Client: What surface does this nanobody cover on stage III sporulation protein AB from Gemmiger?

The target is: MSGGVLRLAGALLALSAGYGWGTARVEQARRHTQALDEMGRVLDFIRAAILYREMDSAEILHQLRAQMPLAWLCESGDALCTVHPPTVLPPCQYAVFAECFAGLGRCGTRETVRRLDYCLARCAEFRACAGREEEKAKKLYRQAGLCLGALAVLFLL

The starting binder is: QVQLQESGGGLVQAGGSLRLSCAASGSLFKDYDMGWYRQAPGKEREFVAAIVWPPLSIYADSVKGRFTISRDNAKNTVYLQMNSLKPEDTAVYYCAVEGKPGEKKSYWGQGTQVTVSS

The predicted pose of the binder on its target:
Amino acid sequence: MSGGVLRLAGALLALSAGYGWGTARVEQARRHTQALDEMGRVLDFIRAAILYREMDSAEILHQLRAQMPLAWLCESGDALCTVHPPTVLPPCQYAVFAECFAGLGRCGTRETVRRLDYCLARCAEFRACAGREEEKAKKLYRQAGLCLGALAVLFLL
Amino acid sequence: QVQLQESGGGLVQAGGSLRLSCAASGSLFKDYDMGWYRQAPGKEREFVAAIVWPPLSIYADSVKGRFTISRDNAKNTVYLQMNSLKPEDTAVYYCAVEGKPGEKKSYWGQGTQVTVSS
């Protein structure tokens, strides 16, 4: 195989790897942001269901799964306290929501709503941070991937 | 800051249908839970339906399966489709907006009369 064909194949591989790496970084940030959006919606529904209807844990979970069939939500048991957050969340964020769900159904309506208000506030904070990191990822990793690809091409000239 | 305007009420025979609309003014619409309450003469105001963004809904047991709540964020409007109406559904229907957690704001419309004749 001629040296020109090897250089062309190497350049294409480098560009593909740089593009793929950048895209993967952006997609990871997007999935994290999406998971936090979904968590906020789930927590807000639970809060509303308790406030408006005083629904029990089983009914809340049934309605939530019917209207918003998230994989992490549907794979849990029959009670809200057995729900596990999505594993795409960093461990520190996962722990906050896991503790939130574990405490549901163990206290009165007022304390449950207070707990949910706290978790919704934390979720909003995490979401704002994740949104900023997603925007940074779009700019940085795509730019870095293109720069690495361009350098590899130049090396092959 | 938020103003709510209900419309679509009226007189309908039992078994009929009505669609209530609640148009919200202002920029806060999509960040808030919206719902419907009703008050029959001589009774306390009671919950009918709420829609939580997006598109999760909660209904009172008395209207479940007959009423459907929906929202159009582009028009800042919440709809309540009321089917299979019964005389006991006769009431003034109010649109309400509940603030986000940590905000103790509630906004109410003036209400629209729904009368279901037997």
């Amino acid at each position: 195989m001629s040296g020109g064909v090897l250089r062309l194949a190497g350049a294409l591989l480098a560009l593909s790897a740089g593009y793929g790496w950048g895209t993967a970084r952006v997609e990871q940030a997007r999935r994290h942001t999406q998971a936090l959006d979904e968590m906020g919606r789930v927590l807000d529904f639970i809060r509303a269901a308790i406030l408006y209807r005083e629904m029990d844990s089983a009914e809340i979970l049934h309605q939530l799964r019917a209207q918003m069939p998230l994989a992490w939500l549907c794979e849990s048991g029959d009670a809200l306290c057995t729900v596990h957050p999505p594993t795409v969340l960093p461990p520190c964020q996962y722990a906050v929501f896991a503790e939130c769900f574990a405490g549901l159904g163990r206290c009165g309506t007022r304390e449950t709503v207070r707990r949910l208000d706290y978790c919704l506030a934390r979720c909003a904070e995490f979401r704002a941070c994740a949104g900023r990191e997603e925007e940074k990822a779009k700019k940085l990793y795509r730019q870095a991937g293109l720069c690495l690809g361009a350098l590899a091409v130049l090396f092959l000239l | 800051q938020v103003q709510l305007q209900e419309s679509g009420g009226g007189l309908v025979q039992a078994g009929g249908s009505l669609r209530l609309s609640c148009a919200a003014s202002g920029s806060l619409f999509k960040d808030y839970d919206m719902g419907w309450y009703r008050q029959a003469p001589g009774k306390e105001r009671e919950f009918v339906a709420a829609i939580v963004w997006p598109p999760l809904s909660i209904y009172a047991d008395s209207v479940k399966g007959r009423f459907t709540i929906s929202r159009d964020n582009a028009k800042n409007t919440v709809y309540l489709q009321m089917n299979s109406l019964k005389p006991e559904d006769t009431a003034v229907y109010y649109c309400a907006v509940e603030g986000k957690p940590g905000e103790k704001k509630s906004y109410w419309g003036q209400g629209t009369q729904v009368t279901v004749s037997s």

Consultant: A mostly helical patch, where the target's F45, A48, A49 and Y52 lie among charged R41, D44 and R53, with Q67 nearby. Numbering runs sequentially along each chain, not by an antibody scheme. Every structure and binding outcome here is computed, not measured. Each mutant is compared with the incumbent, the best design so far.

Client: Is the mutant with P54M and I58T in CDR2 a stronger binder?

Consultant: No, it is predicted to be weaker. Binder P54 rests against target R41, and binder I58 against F45, A48, A49 and R53. The mutant has no reliable pose, and neither substitution can be blamed individually.

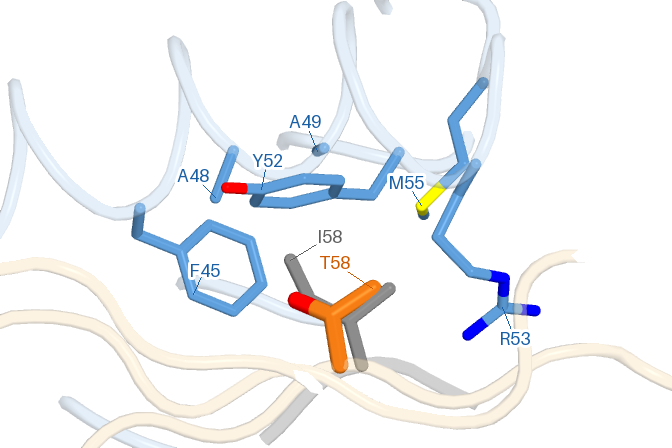
I58T beside target F45, A48, A49 and Y52, with the old side chain gray, the new one orange and target residues blue. In every panel, a dashed line is a polar contact in that particular model; the text goes by what most predictions agree on, which may be fewer bonds.

Client: Imagine D33K, in CDR1, with P54Y. How does affinity compare?

Consultant: Predicted affinity is roughly unchanged. Lysine removes a like-charge pairing with target D44, while tyrosine adds bulk where proline meets target R41. The pose is too uncertain to show what either does.

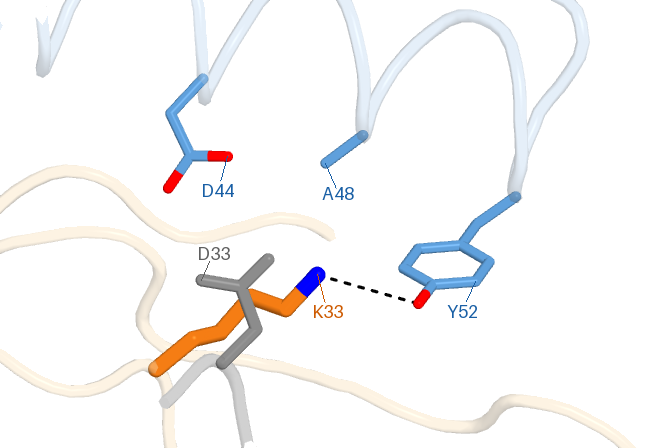
D33K with target D44, A48 and Y52.

Client: What should I expect from V52A with Y59R?

Consultant: Binding is likely impaired. In CDR2, V52 touches target D44, and the backbone of Y59 hydrogen-bonds to target R53. Alanine offers less packing and arginine could repel R53, but without a dependable pose these are guesses.

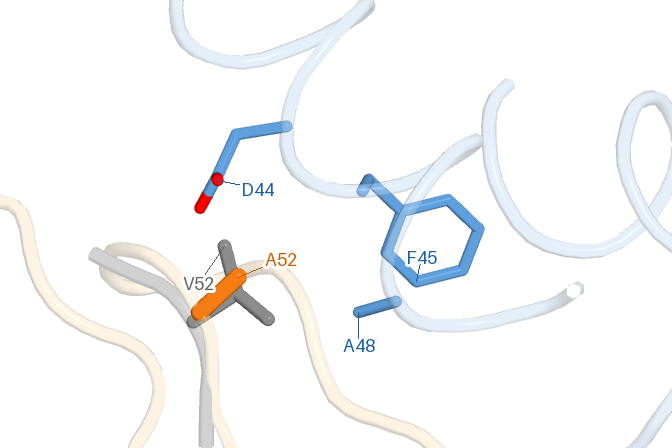
V52A with target D44, F45 and A48.

Client: Do A50Y and L56Y strengthen binding?

Consultant: No, the prediction is weaker binding. In CDR2, A50 sits against target Y52, and L56 against target F45, Q67 and M68. The mutant's placement is unresolved, but the larger rings may crowd these sites.

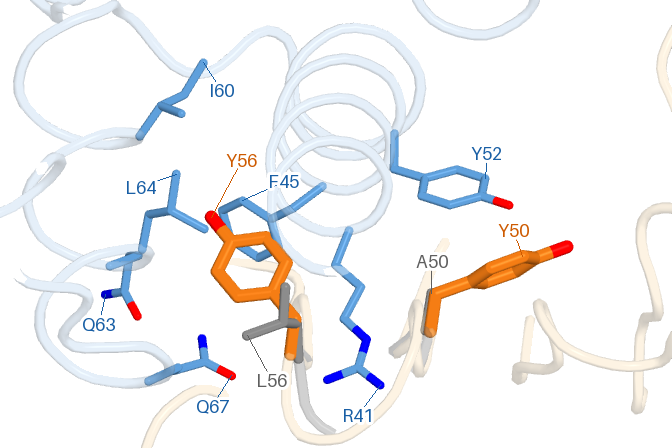
L56Y and A50Y laid onto the earlier design's pose, with target residues including F45, Y52 and Q67.

Client: Suppose the only change is V52N.

Consultant: Modelled affinity is lower. No convincing pose emerges, so I can only infer that a polar amide replaces valine's packing against target D44 poorly.

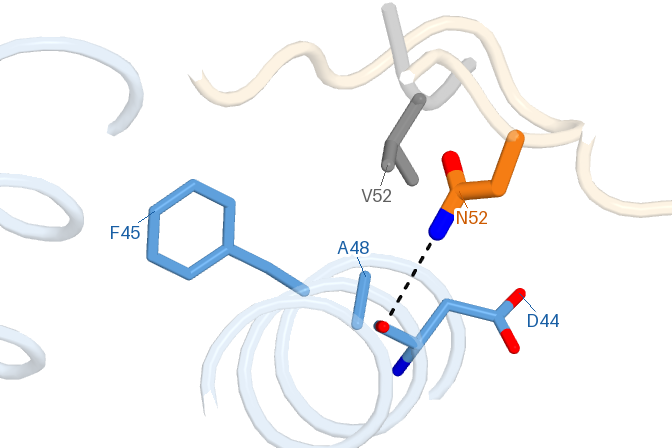
V52N with target D44, F45 and A48.

Client: What is the outlook for P55V with S57G, both in CDR2?

Consultant: Binding is likely impaired. Binder P55 only grazes target Q67, while binder S57 hydrogen-bonds to it through backbone and side chain. Losing that hydroxyl or loosening the loop could matter, though the mutant's contacts are uncertain.

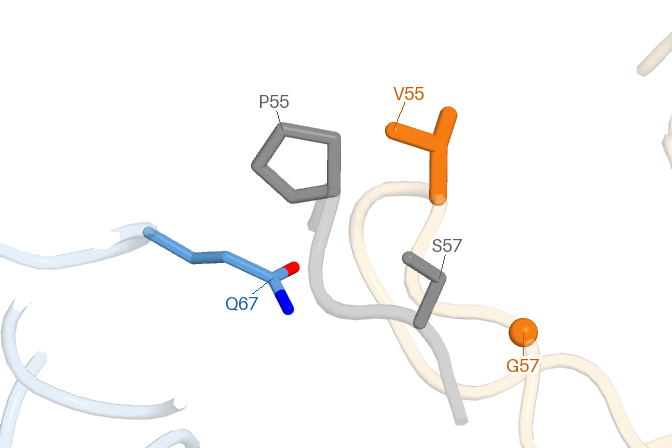
S57G and P55V with target Q67.

Client: Is I58T alone a stronger binder?

Consultant: No, it is predicted to be weaker, with no trustworthy pose. Threonine is smaller and more polar than isoleucine, so it probably covers the target's nonpolar F45, A48 and A49 less well.

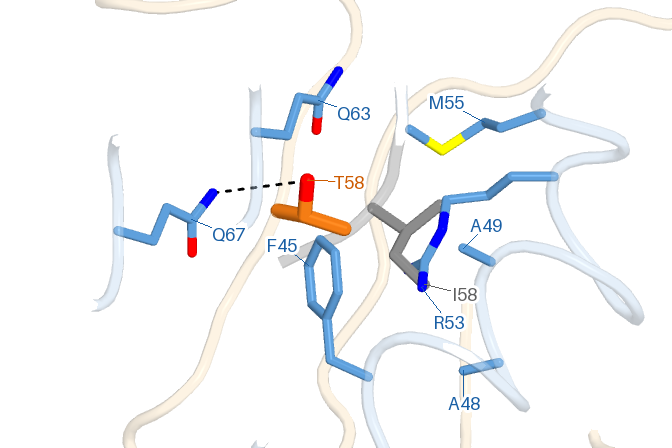
I58T with target residues including F45, A48, A49 and R53.

Client: How would affinity change with V52Y?

Consultant: Computed affinity drops, and the pose is again uncertain. With asparagine also losing, the site by target D44 seems to prefer something compact and nonpolar.

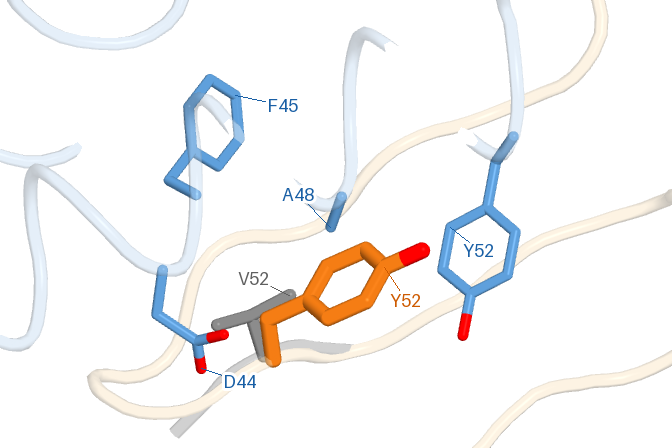
V52Y laid onto the earlier design's pose, with target D44, F45, A48 and Y52.

Client: What do you expect of E98K with P101N, in CDR3?

Consultant: Binding is likely improved, making this the incumbent. Binder K98 lies against target Y52, which glutamate only brushed. Binder D33 and framework Y37 gain hydrogen bonds to that tyrosine, and binder Y59 gains one to target Q63. Meanwhile N101 gives up proline's contacts with target D117 and L120, and binder I58 leaves target R53. A firmer hold on Y52 may outweigh these losses, but neither substitution is isolated.

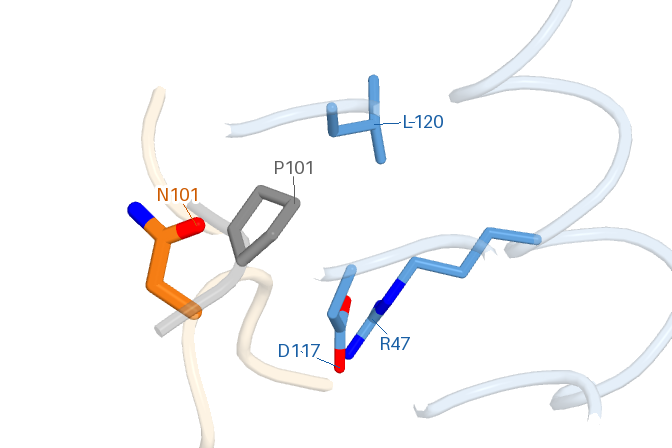
P101N with target R47, D117 and L120.

Client: Does P55T make it stronger?

Consultant: No, it is predicted to be weaker. In the incumbent, the backbone of P55 hydrogen-bonds to target R41, whereas threonine merely skims target Q67. Despite gains elsewhere, binder D33 and Y37 lose their hydrogen bonds to target Y52. Proline's rigidity may keep the binder seated.

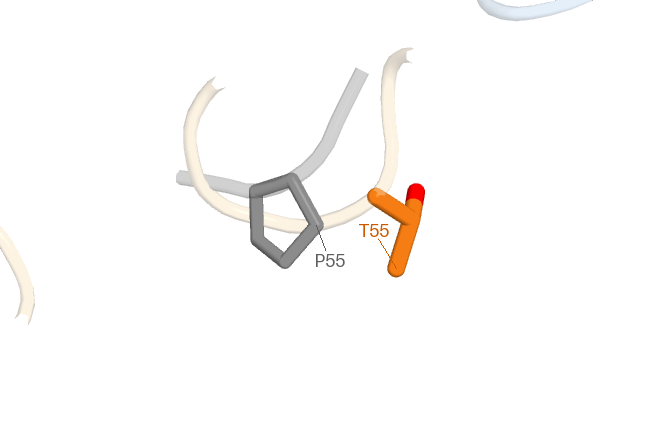
P55T, with no target residue close enough to draw.

Client: Picture Y32N, in CDR1. How does it compare?

Consultant: Predicted affinity is higher, so it takes over. Neither side chain steadily touches the target, suggesting an indirect effect. Binder D33, V52 and I58 gain packing on target A48, D44 and R53 respectively, while binder Y59 loses its bond to target Q63.

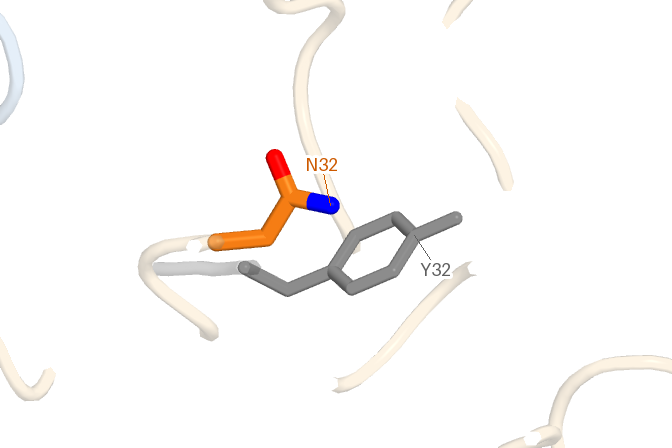
Y32N, with no target residue within drawing range.

Client: What is the forecast for S57T with K100L?

Consultant: Binding is likely improved, and both are kept. Binder T57 preserves the backbone hydrogen bond to target Q67. In CDR3, K100 lies against target R47, while leucine finds no steady partner. Removing a positive charge beside arginine may help, but the contacts do not settle the cause.

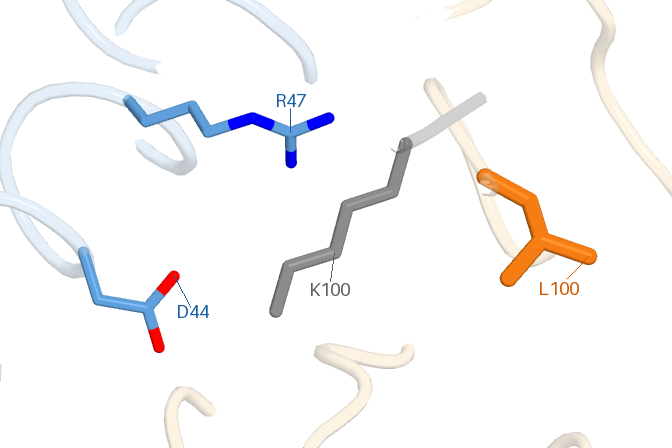
K100L with target D44 and R47.

Client: Is V52S with K104I stronger?

Consultant: No, it is predicted to be far weaker, with no credible pose. Binder V52 packs against target D44 and F45, while K104 in CDR3 has no lasting contact. The earlier valine replacements make serine the suspect, without proving it.

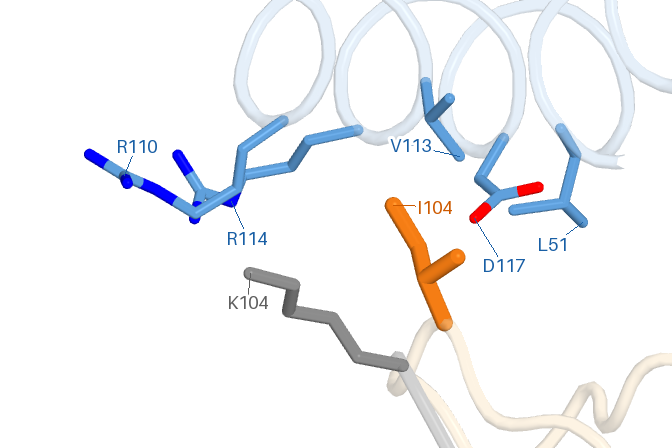
K104I laid onto the earlier design's pose, with target L51, R110, V113, R114 and D117.

Client: Imagine just D31G, in CDR1.

Consultant: Expected affinity is comparable, and the incumbent stays. Neither aspartate nor glycine makes steady contact with the target there.

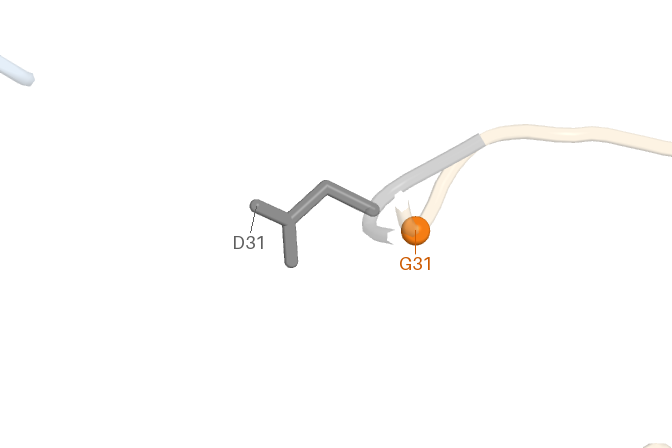
D31G, with no target residue near enough to show.

Client: What should V97P with G102E do in CDR3?

Consultant: Binding is likely to be severely impaired. Binder position 97 only brushes target Y52 either way, and position 102 makes no stable contact. Yet binder D33 and Y37 lose their hydrogen bonds to target Y52, even as binder W53 gains contact with target R41. Either substitution could distort the loop, since proline restricts the backbone and glycine's flexibility is lost.

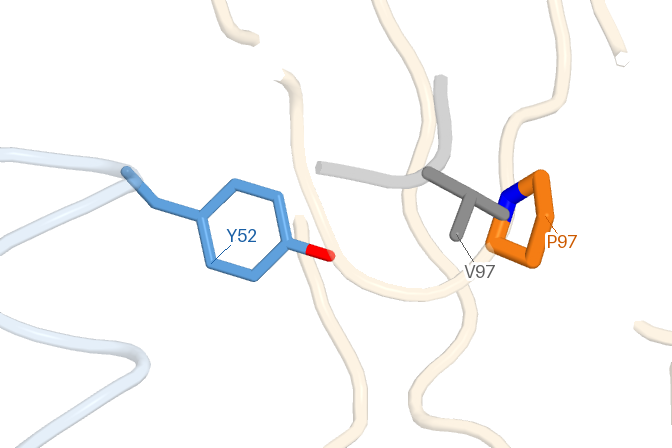
V97P with target Y52.

Client: Does P54F bind more strongly?

Consultant: No, it is predicted to bind about as well, so it is not kept. Neither residue consistently touches the target in this background. Neighboring binder W53 picks up target R41, without clear benefit.

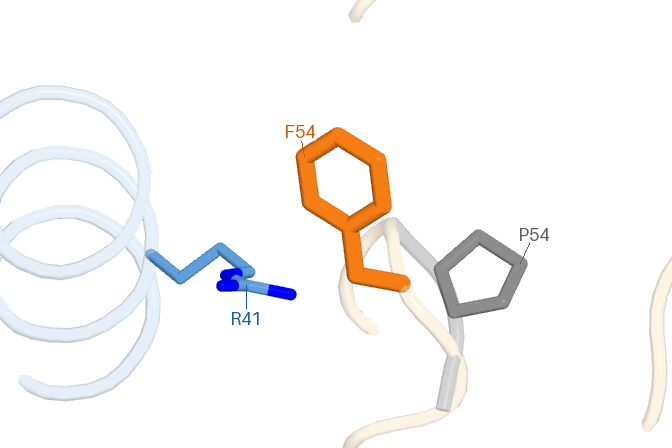
P54F with target R41.

Client: Consider G99R with K104I, in CDR3. How does affinity compare?

Consultant: Modelled affinity is higher, making this the incumbent. Binder I104 packs against target L51 and T109, where lysine had no steady contact. Binder position 99 goes from grazing target L51 to grazing R47. Binder D33 gains a hydrogen bond to target Y52 and escapes the like charge of D44. Binder W53 meets target R41, while I58 leaves R53. The new nonpolar packing plausibly helps, though K104I is never tested alone.

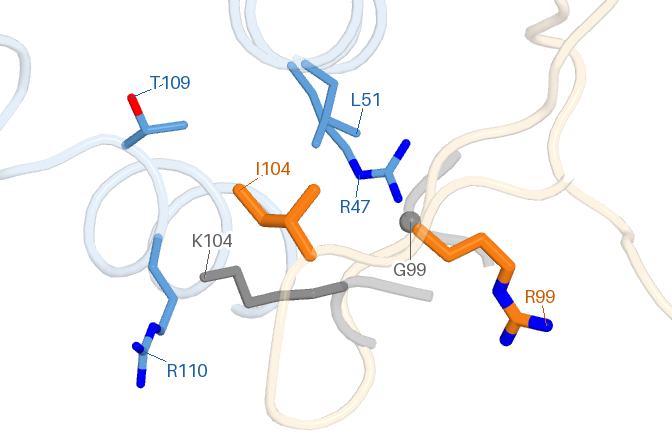
K104I and G99R with target R47, L51, T109 and R110.

Client: Which design is best overall?

Consultant: That one, carrying Y32N, S57T, E98K, G99R, K100L, P101N and K104I. It is predicted to bind far better than the start, with a confidently modelled interface.

Its sequence is: QVQLQESGGGLVQAGGSLRLSCAASGSLFKDNDMGWYRQAPGKEREFVAAIVWPPLTIYADSVKGRFTISRDNAKNTVYLQMNSLKPEDTAVYYCAVKRLNGEIKSYWGQGTQVTVSS

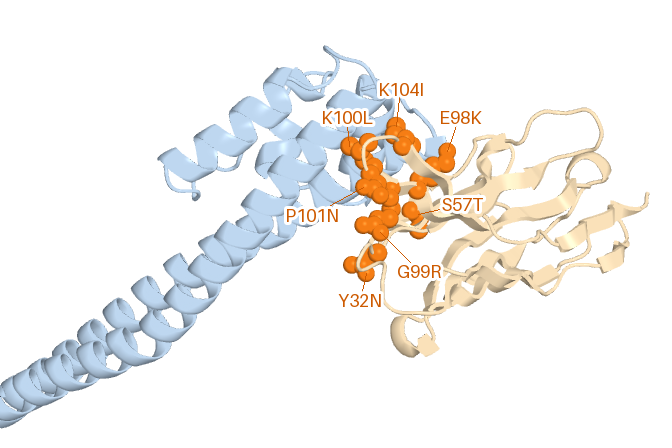
The final complex, with the target pale blue, the binder pale orange and side chains that differ from the start as orange spheres.

Client: So what does this target want from a binder?

Consultant: The predictions favor a close hold on target Y52, with hydrogen bonds from binder D33, Y37 and K98 and packing from F47 and small A50. They favor aliphatic side chains at binder V52, L56 and I58 over the patch around target F45 and A48. In the final model, nonpolar CDR3 residues extend the interface: I104 covers target L51 and T109, and L100 now reaches target R110, V113 and R114.

Acidic binder D33 and D61 form salt bridges with target R47 and R53, while the backbones of binder T57 and Y59 bond to target Q67 and R53.

The predictions argue against polar or bulky replacements for binder V52, threonine at 55 or 58, and changes that cost the hydrogen bonds to target Y52.